# Reading the interface between a minibinder and ApaG

An arginine projects from a β-sheet of the protein ApaG, placing a positive charge among aromatic, aliphatic and small polar side chains. That face is the target of the 83-residue minibinder reviewed here.

Target sequence: MDVSQPRIQIQVHTKYVEEQSNPELARYIFAYIITIKNHSSESVQLLSRRWLITDANGKQISVEGDGVVGQQPFIDAGDEYTYSSGTALDTPVGVMQGQYIMHDAQGKEFVVEIEPFRLAVPNILN

Starting binder: MELKLFYKNGKYYVEFDGKTYQADQMGPNLLVFQVEVPNEPEPFMLIEPIAEYIKKGLSIEEILEKIQEKFKKRLKEKYGIDL

Predicted complex (target, then binder):
């Protein structure tokens, strides 16, 4: 165990946005809601994120940028931060994964992995 | 009430109902806008692929105009808001 990194938990919920999608044009729109929980005893700050988005054809898109939705929030000890955003796939199924780049209370940079999560059009076989 | 999209310092924004929101830029080809809608508990989200506009060589101003018209159309369809 590396004693130098705060314990951060990532929770992800996804939603297919049917009304903004167009399967005839291979456009499948998904929203995602992410909650970042700071289980450490000190404040942390989210600075940037990196995404890798892979569709069912193996096509990949990389995303990097400062903050999330224009914010670089501080997350106090024992607190959490929730935000939403979205993405588009050429296929009805795909995967997102990535990293948050954060600062600890001393301003030291550390990386939080975002485990792969699926984006999928729900229950289309009925 | 007005809706106005603009580009400043490499970033996209929407101004709506007196408030300014920065879009989430999901790579060079996708923009995600969210605005608070009066009397609605949840924000409205518009997820806009722009790759085709970029490929066609549209200027930033032309891209913003196309997104703005779609934004207005969606707000009218969902909430009855005329802009």
């Amino acid at each position: 165990m590396d004693v130098s990194q705060p314990r951060i938990q990532i929770q992800v919920h996804t939603k297919y946005v049917e009304e903004q999608s167009n399967p005839e044009l291979a456009r499948y729109i998904f929203a995602y809601i992410i909650t970042i929980k700071n289980h450490s005893s000190e404040s942390v700050q989210l600075l940037s994120r990196r995404w890798l988005i892979t569709d069912a054809n193996g096509k990949q898109i990389s995303v990097e940028g400062d903050g999330v939705v224009g914010q670089q929030p501080f997350i106090d000890a024992g607190d959490e931060y929730t935000y939403s955003s979205g993405t588009a796939l050429d296929t009805p199924v795909g995967v997102m994964q990535g990293q948050y780049i954060m600062h600890d209370a001393q301003g030291k940079e550390f990386v939080v992995e975002i485990e792969p999560f699926r984006l999928a059009v729900p229950n289309i076989l009925n | 009430m007005e809706l106005k999209l603009f580009y400043k310092n490499g970033k996209y924004y929407v101004e709506f109902d007196g408030k300014t929101y920065q879009a989430d830029q999901m790579g060079p080809n996708l923009l995600v806008f969210q605005v608070e809608v009066p009397n609605e508990p949840e924000p409205f989200m518009l997820i806009e692929p722009i790759a085709e506009y970029i490929k066609k060589g549209l200027s930033i101003e032309e891209i913003l105009e196309k997104i703005q018209e779609k934004f207005k159309k969606r707000l009218k369809e969902k909430y009855g808001i005329d802009l």

Nothing here is measured in a lab: every structure is predicted, and each effect is judged from those predictions. Each round makes a mutation in the binder and compares the result with the working design, the best one so far.

## The binder's strands against target residues 84 to 88

Round 1 mutates leucine 30 to phenylalanine. The leucine, on the binder's fifth strand, rests against the target's Thr87 and Ala88. The mutant underperforms in silico and is set aside. The ring reaches only Ala88, while the binder's Met26 loses the target's Trp51 and its Met45 loses the target's Ser84. New salt bridges to the target's Lys15 and Glu19 do not make up the difference. The ring is probably too bulky here and shifts how the binder sits.

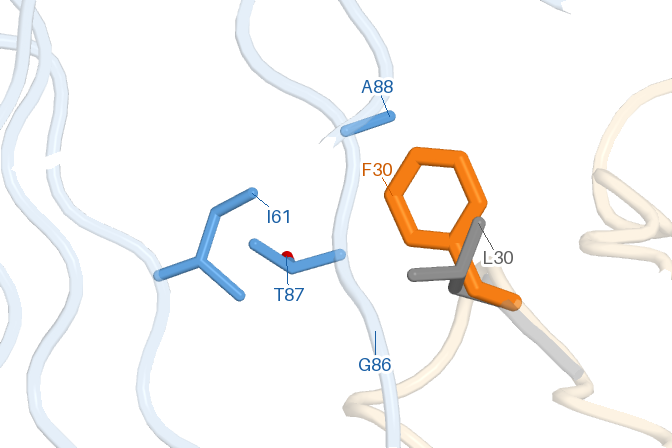
Leucine 30 to phenylalanine near the target's Ile61, Thr87 and Ala88, with the old side chain in gray, the new one in orange and target residues in blue. The close-ups each come from a single predicted structure, whose polar contacts are dashed; a bond that most other predictions lack is treated as absent in the text.

Round 2 changes methionine 45 to serine on the sixth strand. The methionine lies over the target's Ser84 and Ser85, and its backbone hydrogen-bonds to the target's Gln20. In silico, the serine version underperforms the working design. The backbone bond survives but the packing is gone, which suggests that it takes a long side chain to cover these small target residues.

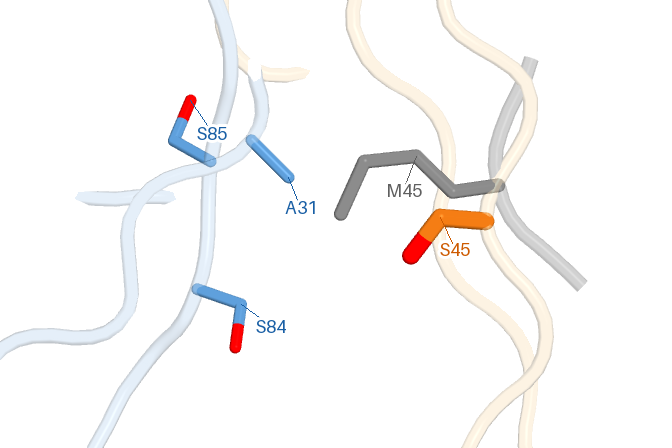
Methionine 45 to serine, with the target's Ala31, Ser84 and Ser85.

Round 3 takes valine 32 to tyrosine. This fifth-strand valine sits on the target's Ser85 and Gly86. The result underperforms in silico, so valine stays. Tyrosine extends its contact to the target's Ser84, but the binder's Gln34 loses its hydrogen bond to that residue's backbone, and the binder's Met45 comes off both serines. The larger side chain seems to gain surface at its neighbours' expense.

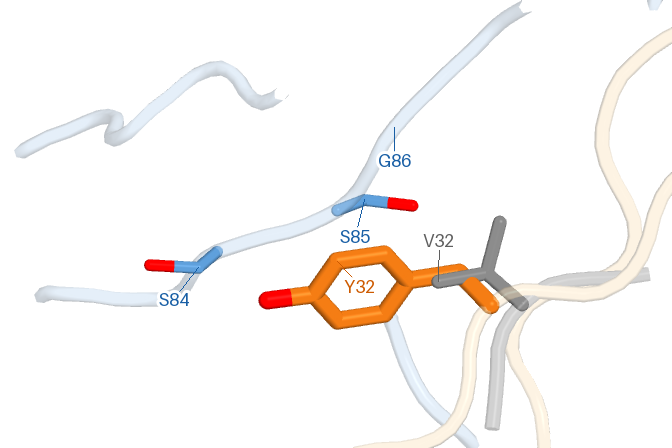
Valine 32 to tyrosine over the target's Ser84, Ser85 and Gly86.

## The fourth strand and first helix

Round 4 mutates aspartate 24 to leucine. From the binder's fourth strand, the aspartate forms a salt bridge with the target's Arg49, hydrogen-bonds to its Ser85 and leans on its Val69. The mutant underperforms by a wide margin in silico, and the prediction no longer places the binder with confidence. There are thus no reliable new contacts to read. Leucine has a similar shape but can neither balance a charge nor accept a hydrogen bond with its side chain, the likely source of the trouble.

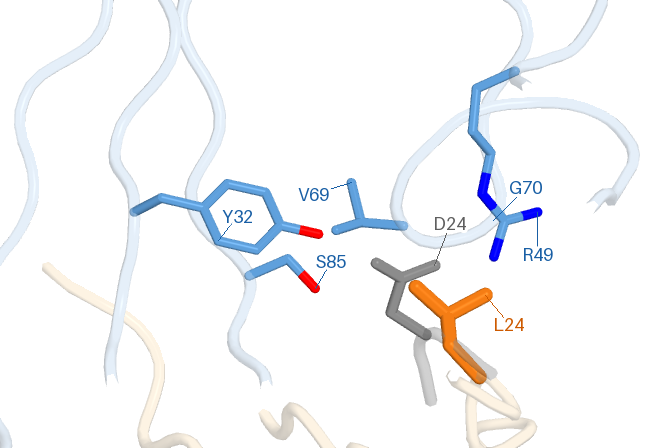
Aspartate 24 to leucine among the target's Tyr32, Arg49, Val69 and Ser85.

Round 5 changes alanine 51 to glutamate in the binder's first helix, where the alanine has no stable contact with the target. This variant outperforms the starting binder in silico and becomes the working design. The glutamate makes no lasting contact either, although the binder's Asp24 gains a hydrogen bond to the backbone of the target's Val69. The local contacts do not explain the improvement.

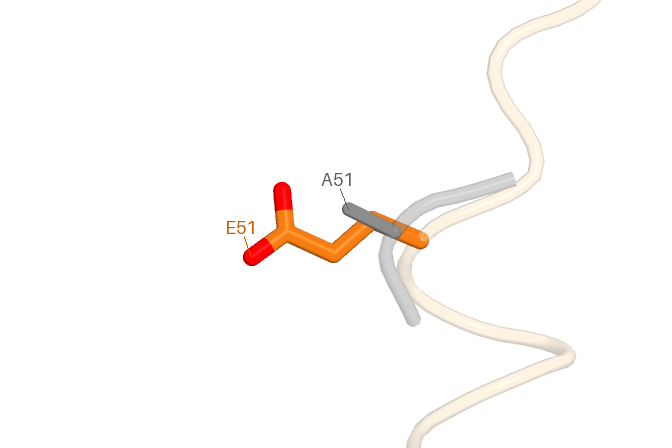
Alanine 51 to glutamate, with no target residue near enough to be drawn.

## The fifth and sixth strands and the pocket at target Trp51

Round 6 turns leucine 46 to proline. The leucine only grazes the target's Gln20, but lies between the binder's Met45 and Ile47, whose backbones both bond to that glutamine. The proline variant underperforms in silico and is dropped. It too just brushes Gln20, while the binder's Ile47 loses the target's Gly86 and its Arg74 loses the target's Glu19 and Gln20. Proline lacks a backbone NH and restricts the chain's angles, so it may distort the strand that positions these neighbours.

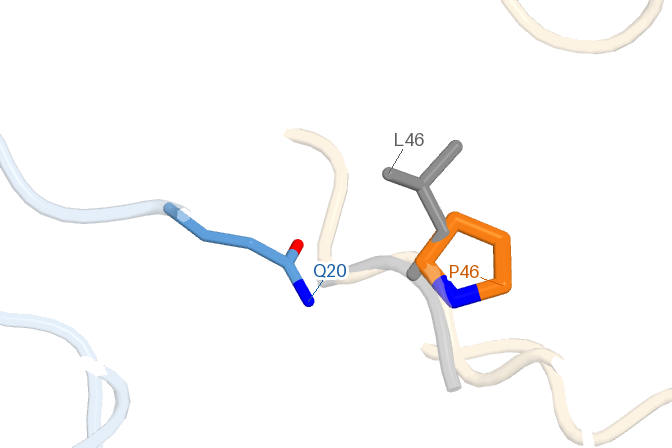
Leucine 46 to proline beside the target's Gln20.

Round 7 mutates leucine 30 to alanine, at the position that packs against the target's Thr87 and Ala88. In silico the mutant outperforms the working design by a large margin, and it is carried forward together with Glu51. Alanine has no steady contact of its own. Instead, the binder's Pro28 and Asn29 settle onto the target's Ile61, and Asn29 hydrogen-bonds to the target's Thr87. Taken with the phenylalanine result, this suggests that bulk at position 30 holds the adjoining turn away from the target. A side chain can make contacts and still obstruct a better fit.

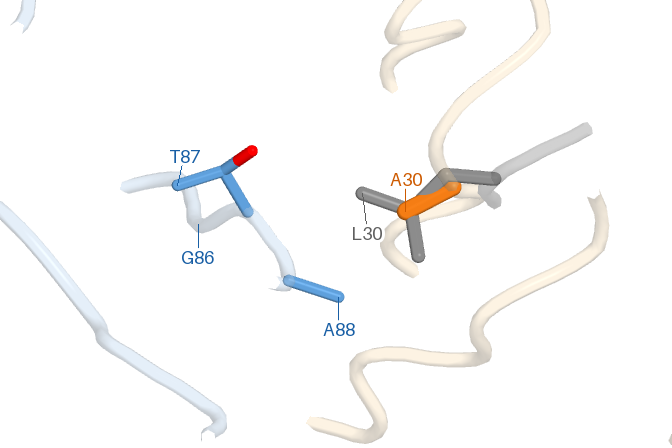
Leucine 30 to alanine next to the target's Gly86, Thr87 and Ala88.

Round 8 changes methionine 26 to isoleucine. The methionine reaches from the fourth strand into a hydrophobic pocket formed by the target's Tyr32, Trp51 and Val63. The two designs perform about equally in silico, and methionine is retained. Isoleucine touches the pocket and its surroundings only lightly, while the binder's Ala30 meets the target's Thr87 and its Asn29 trades packing on the target's Ala88 for a backbone hydrogen bond. The pocket appears to tolerate either hydrophobic shape, perhaps helped by these adjustments.

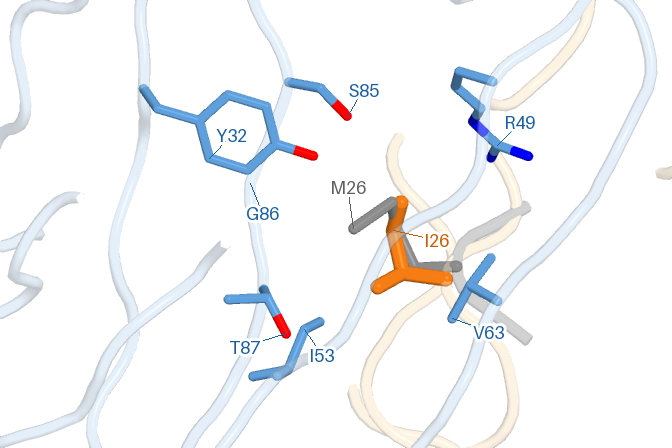
Methionine 26 to isoleucine among the target's Tyr32, Arg49, Ile53, Val63 and Thr87.

## Polar contacts with target Lys59, Arg49 and the loop at Gly70

Round 9 takes glutamate 51 to leucine. In the current working design, this helix glutamate forms a salt bridge with the target's Lys59, though it also lies near the like charge of the target's Asp90. Leucine underperforms it in silico and is not kept. The new side chain finds no stable partner, and the binder's Asn29 stops packing on the target's Ala88. Glutamate has now beaten both alanine and leucine, so an attraction to Lys59 is plausible, although that bridge was not evident when the glutamate first appeared.

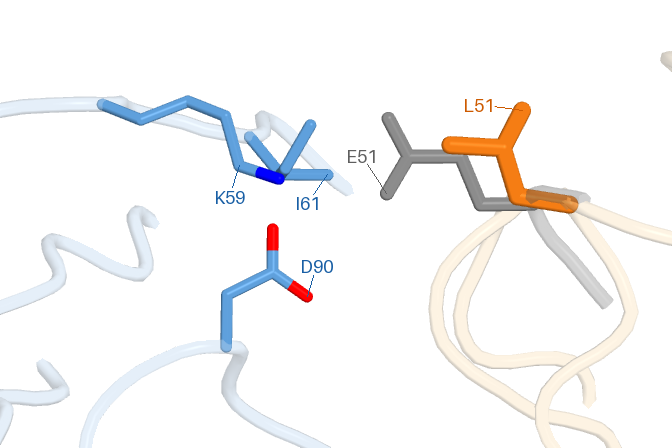
Glutamate 51 to leucine near the target's Lys59, Ile61 and Asp90.

Round 10 mutates aspartate 24 to glutamine. The aspartate now pairs with the target's Arg49 and both packs against and hydrogen-bonds to its Val69 and Ser85. The mutant heavily underperforms in silico. Glutamine still touches Val69 and bonds to Ser85, and it adds a bond to the backbone of the target's Ser84, but the salt bridge is gone. The binder's Gln22 also loses the target's Gly70, and its Met26 loses the target's Tyr32 and Trp51. Hydrogen bonds from a longer, neutral side chain apparently cannot replace the compact carboxylate.

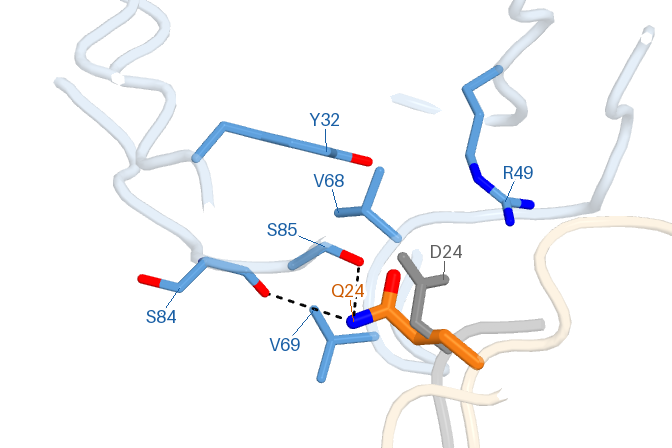
Aspartate 24 to glutamine, with the target's Arg49, Val69, Ser84 and Ser85.

Round 11 changes aspartate 24 to serine, again altering the partner of the target's Arg49, Val69 and Ser85. In silico, this design underperforms by a long way. Serine makes only glancing contact with Val69 and Ser85, and the binder's Gln22 leaves the target's Gly70. Being small and polar does not seem to be enough without the charge.

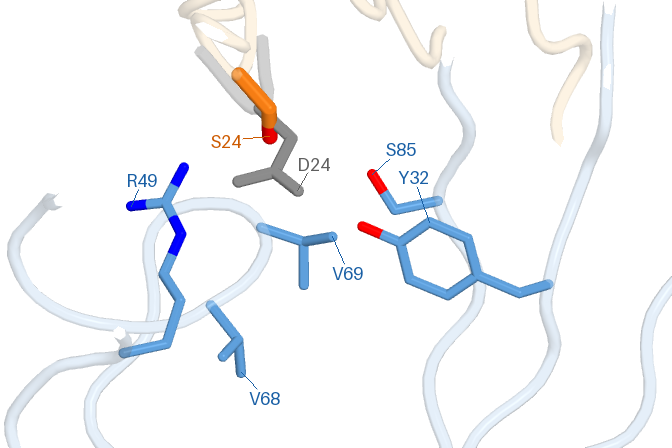
Aspartate 24 to serine amid the target's Tyr32, Arg49, Val69 and Ser85.

Round 12 mutates glutamine 22 to lysine on the third strand, where the glutamine lies against Gly70 in a target loop. The lysine variant underperforms in silico, leaving the working design unchanged. Lysine hardly meets Gly70, and the binder's Asp24 loses both its bond to the target's Val69 backbone and its packing on the target's Ser85. Glutamine may help seat the aspartate, and a nearby positive charge could also compete for it.

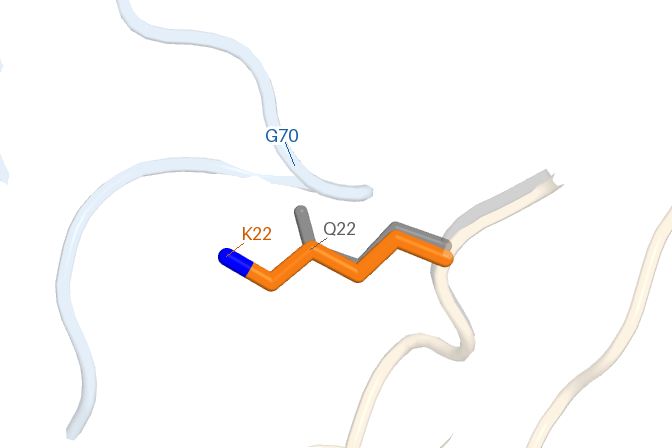
Glutamine 22 to lysine at the target's Gly70.

## The rim and the strand contacts

Round 13 takes arginine 74 to serine in the binder's second helix. The arginine hydrogen-bonds to the backbone of the target's Glu19 and rests on its Gln20. The mutant is on a par with the working design in silico and is not adopted. Serine makes neither contact, so they seem to add little. This also makes their loss an unlikely explanation for the proline result in round 6.

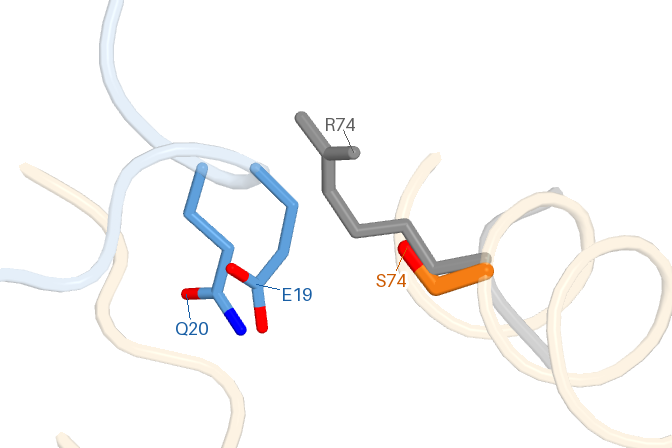
Arginine 74 to serine beside the target's Glu19 and Gln20.

Round 14 changes proline 28 to alanine in the binder loop that touches the target's Ile61. Performance in silico is essentially unchanged, and proline stays. Alanine gives up the contact with no other losses. The gain in round 7 therefore probably owes more to Asn29, or to the relief of crowding, than to the proline's packing.

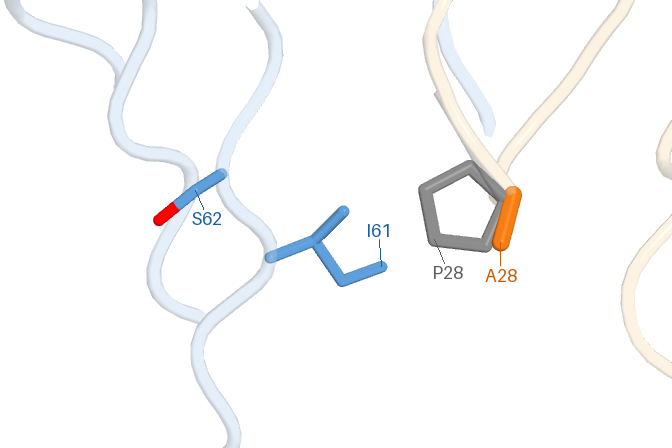
Proline 28 to alanine near the target's Ile61 and Ser62.

Round 15 mutates methionine 45 to aspartate, replacing the side chain that covers the target's Ser84 and Ser85. The design underperforms severely in silico. Like serine, aspartate keeps the backbone bond to the target's Gln20 and loses the packing. The larger penalty may reflect the added cost of partly burying a charge with no partner.

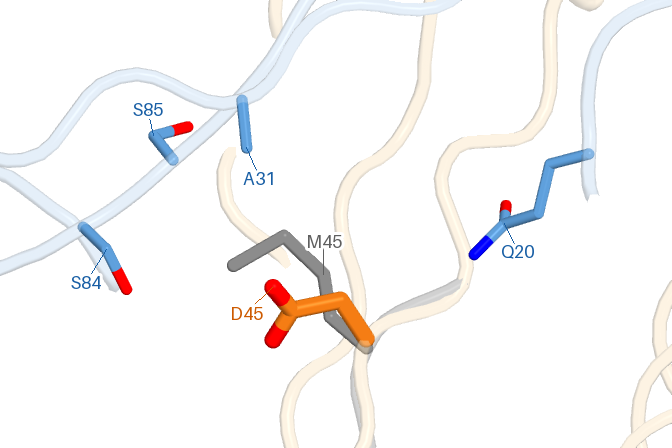
Methionine 45 to aspartate, with the target's Gln20, Ala31, Ser84 and Ser85.

## The fourth strand along target Arg49

Round 16 repeats aspartate 24 to leucine, now with Ala30 and Glu51 in the binder. The aspartate holds its salt bridge to the target's Arg49 and its bonds to the target's Val69 and Ser85. The mutant greatly underperforms in silico, and once more no reliable arrangement of the complex emerges. Improvements elsewhere evidently cannot cover for this residue.

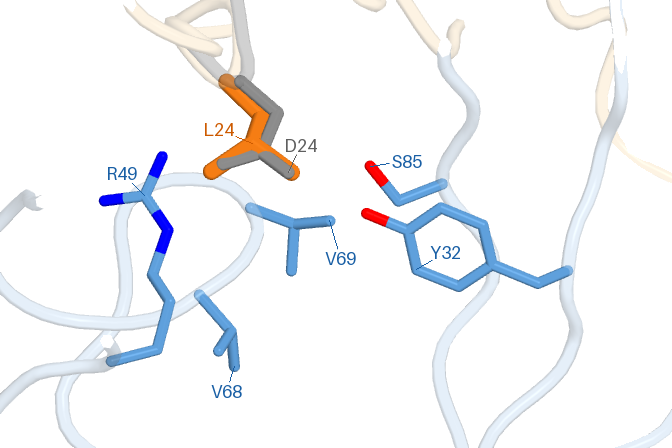
Aspartate 24 to leucine, with the target's Tyr32, Arg49, Val68, Val69 and Ser85.

Round 17 changes glutamine 25 to histidine. The glutamine hydrogen-bonds to the target's Arg49 through its own backbone. The variant matches the working design in silico without displacing it. Histidine keeps the same bond, as expected for a contact that does not use the side chain.

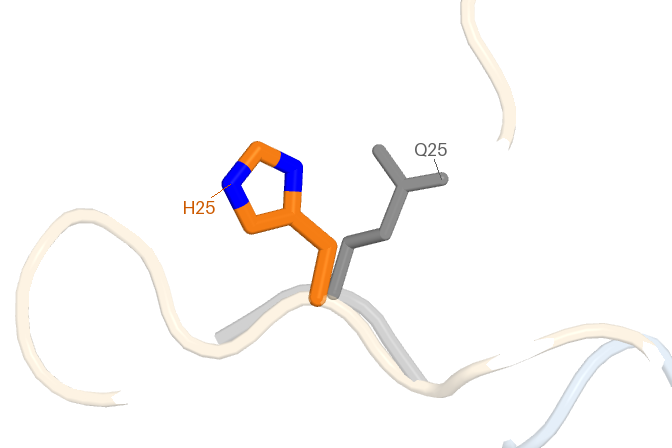
Glutamine 25 to histidine, with no target residue close enough to appear.

Round 18 mutates aspartate 24 to phenylalanine, at the junction of the target's Arg49, Val69 and Ser85. In silico, the aromatic variant underperforms drastically, and the binder's position becomes uncertain. Aromatic rings can stack against arginine, but this site appears to need the charge and hydrogen bonds of a carboxylate.

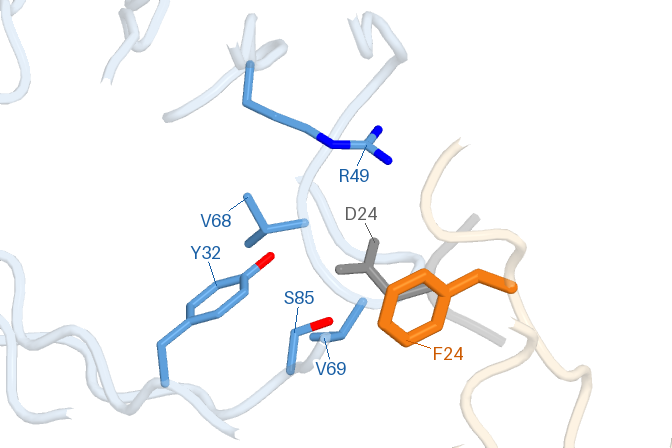
Aspartate 24 to phenylalanine among the target's Tyr32, Arg49, Val69 and Ser85.

## The whole interface

The best design is the one from round 7, carrying alanine 51 to glutamate and leucine 30 to alanine. It far outperforms the starting binder in silico, and its interface is predicted with confidence.

Final binder: MELKLFYKNGKYYVEFDGKTYQADQMGPNALVFQVEVPNEPEPFMLIEPIEEYIKKGLSIEEILEKIQEKFKKRLKEKYGIDL

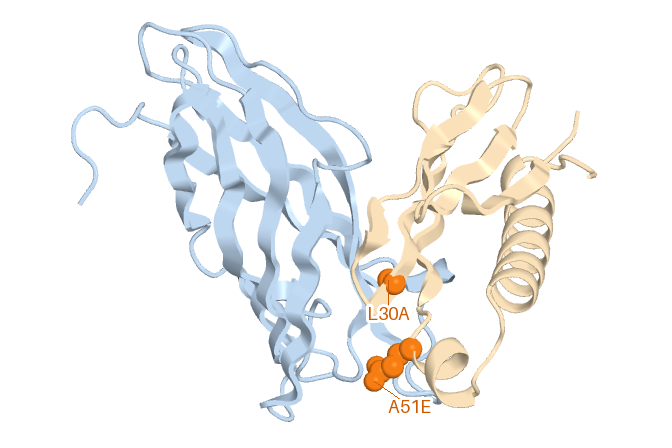
The final complex, with the target in pale blue, the binder in pale orange and the side chains changed from the start as orange spheres.

Above all, the predictions favor aspartate at binder position 24, paired with the target's Arg49 and bonded to its Val69 and Ser85. Every replacement tried, whether polar, aliphatic or aromatic, costs a great deal. They also favor a small side chain at binder position 30, which appears to let the binder's Asn29 reach the target's Ile61, Thr87 and Ala88.

Around these, the modelled interface prefers a long nonpolar side chain at binder position 45, a compact one at 32, glutamine over lysine at 22, and glutamate at 51 near the target's Lys59. Methionine or isoleucine at binder position 26 serves the pocket at the target's Trp51, and binder positions 25, 28 and 74 tolerate the changes tried. The predictions argue against aromatic bulk at binder positions 30 and 32, a short polar or acidic residue at 45, and proline at 46.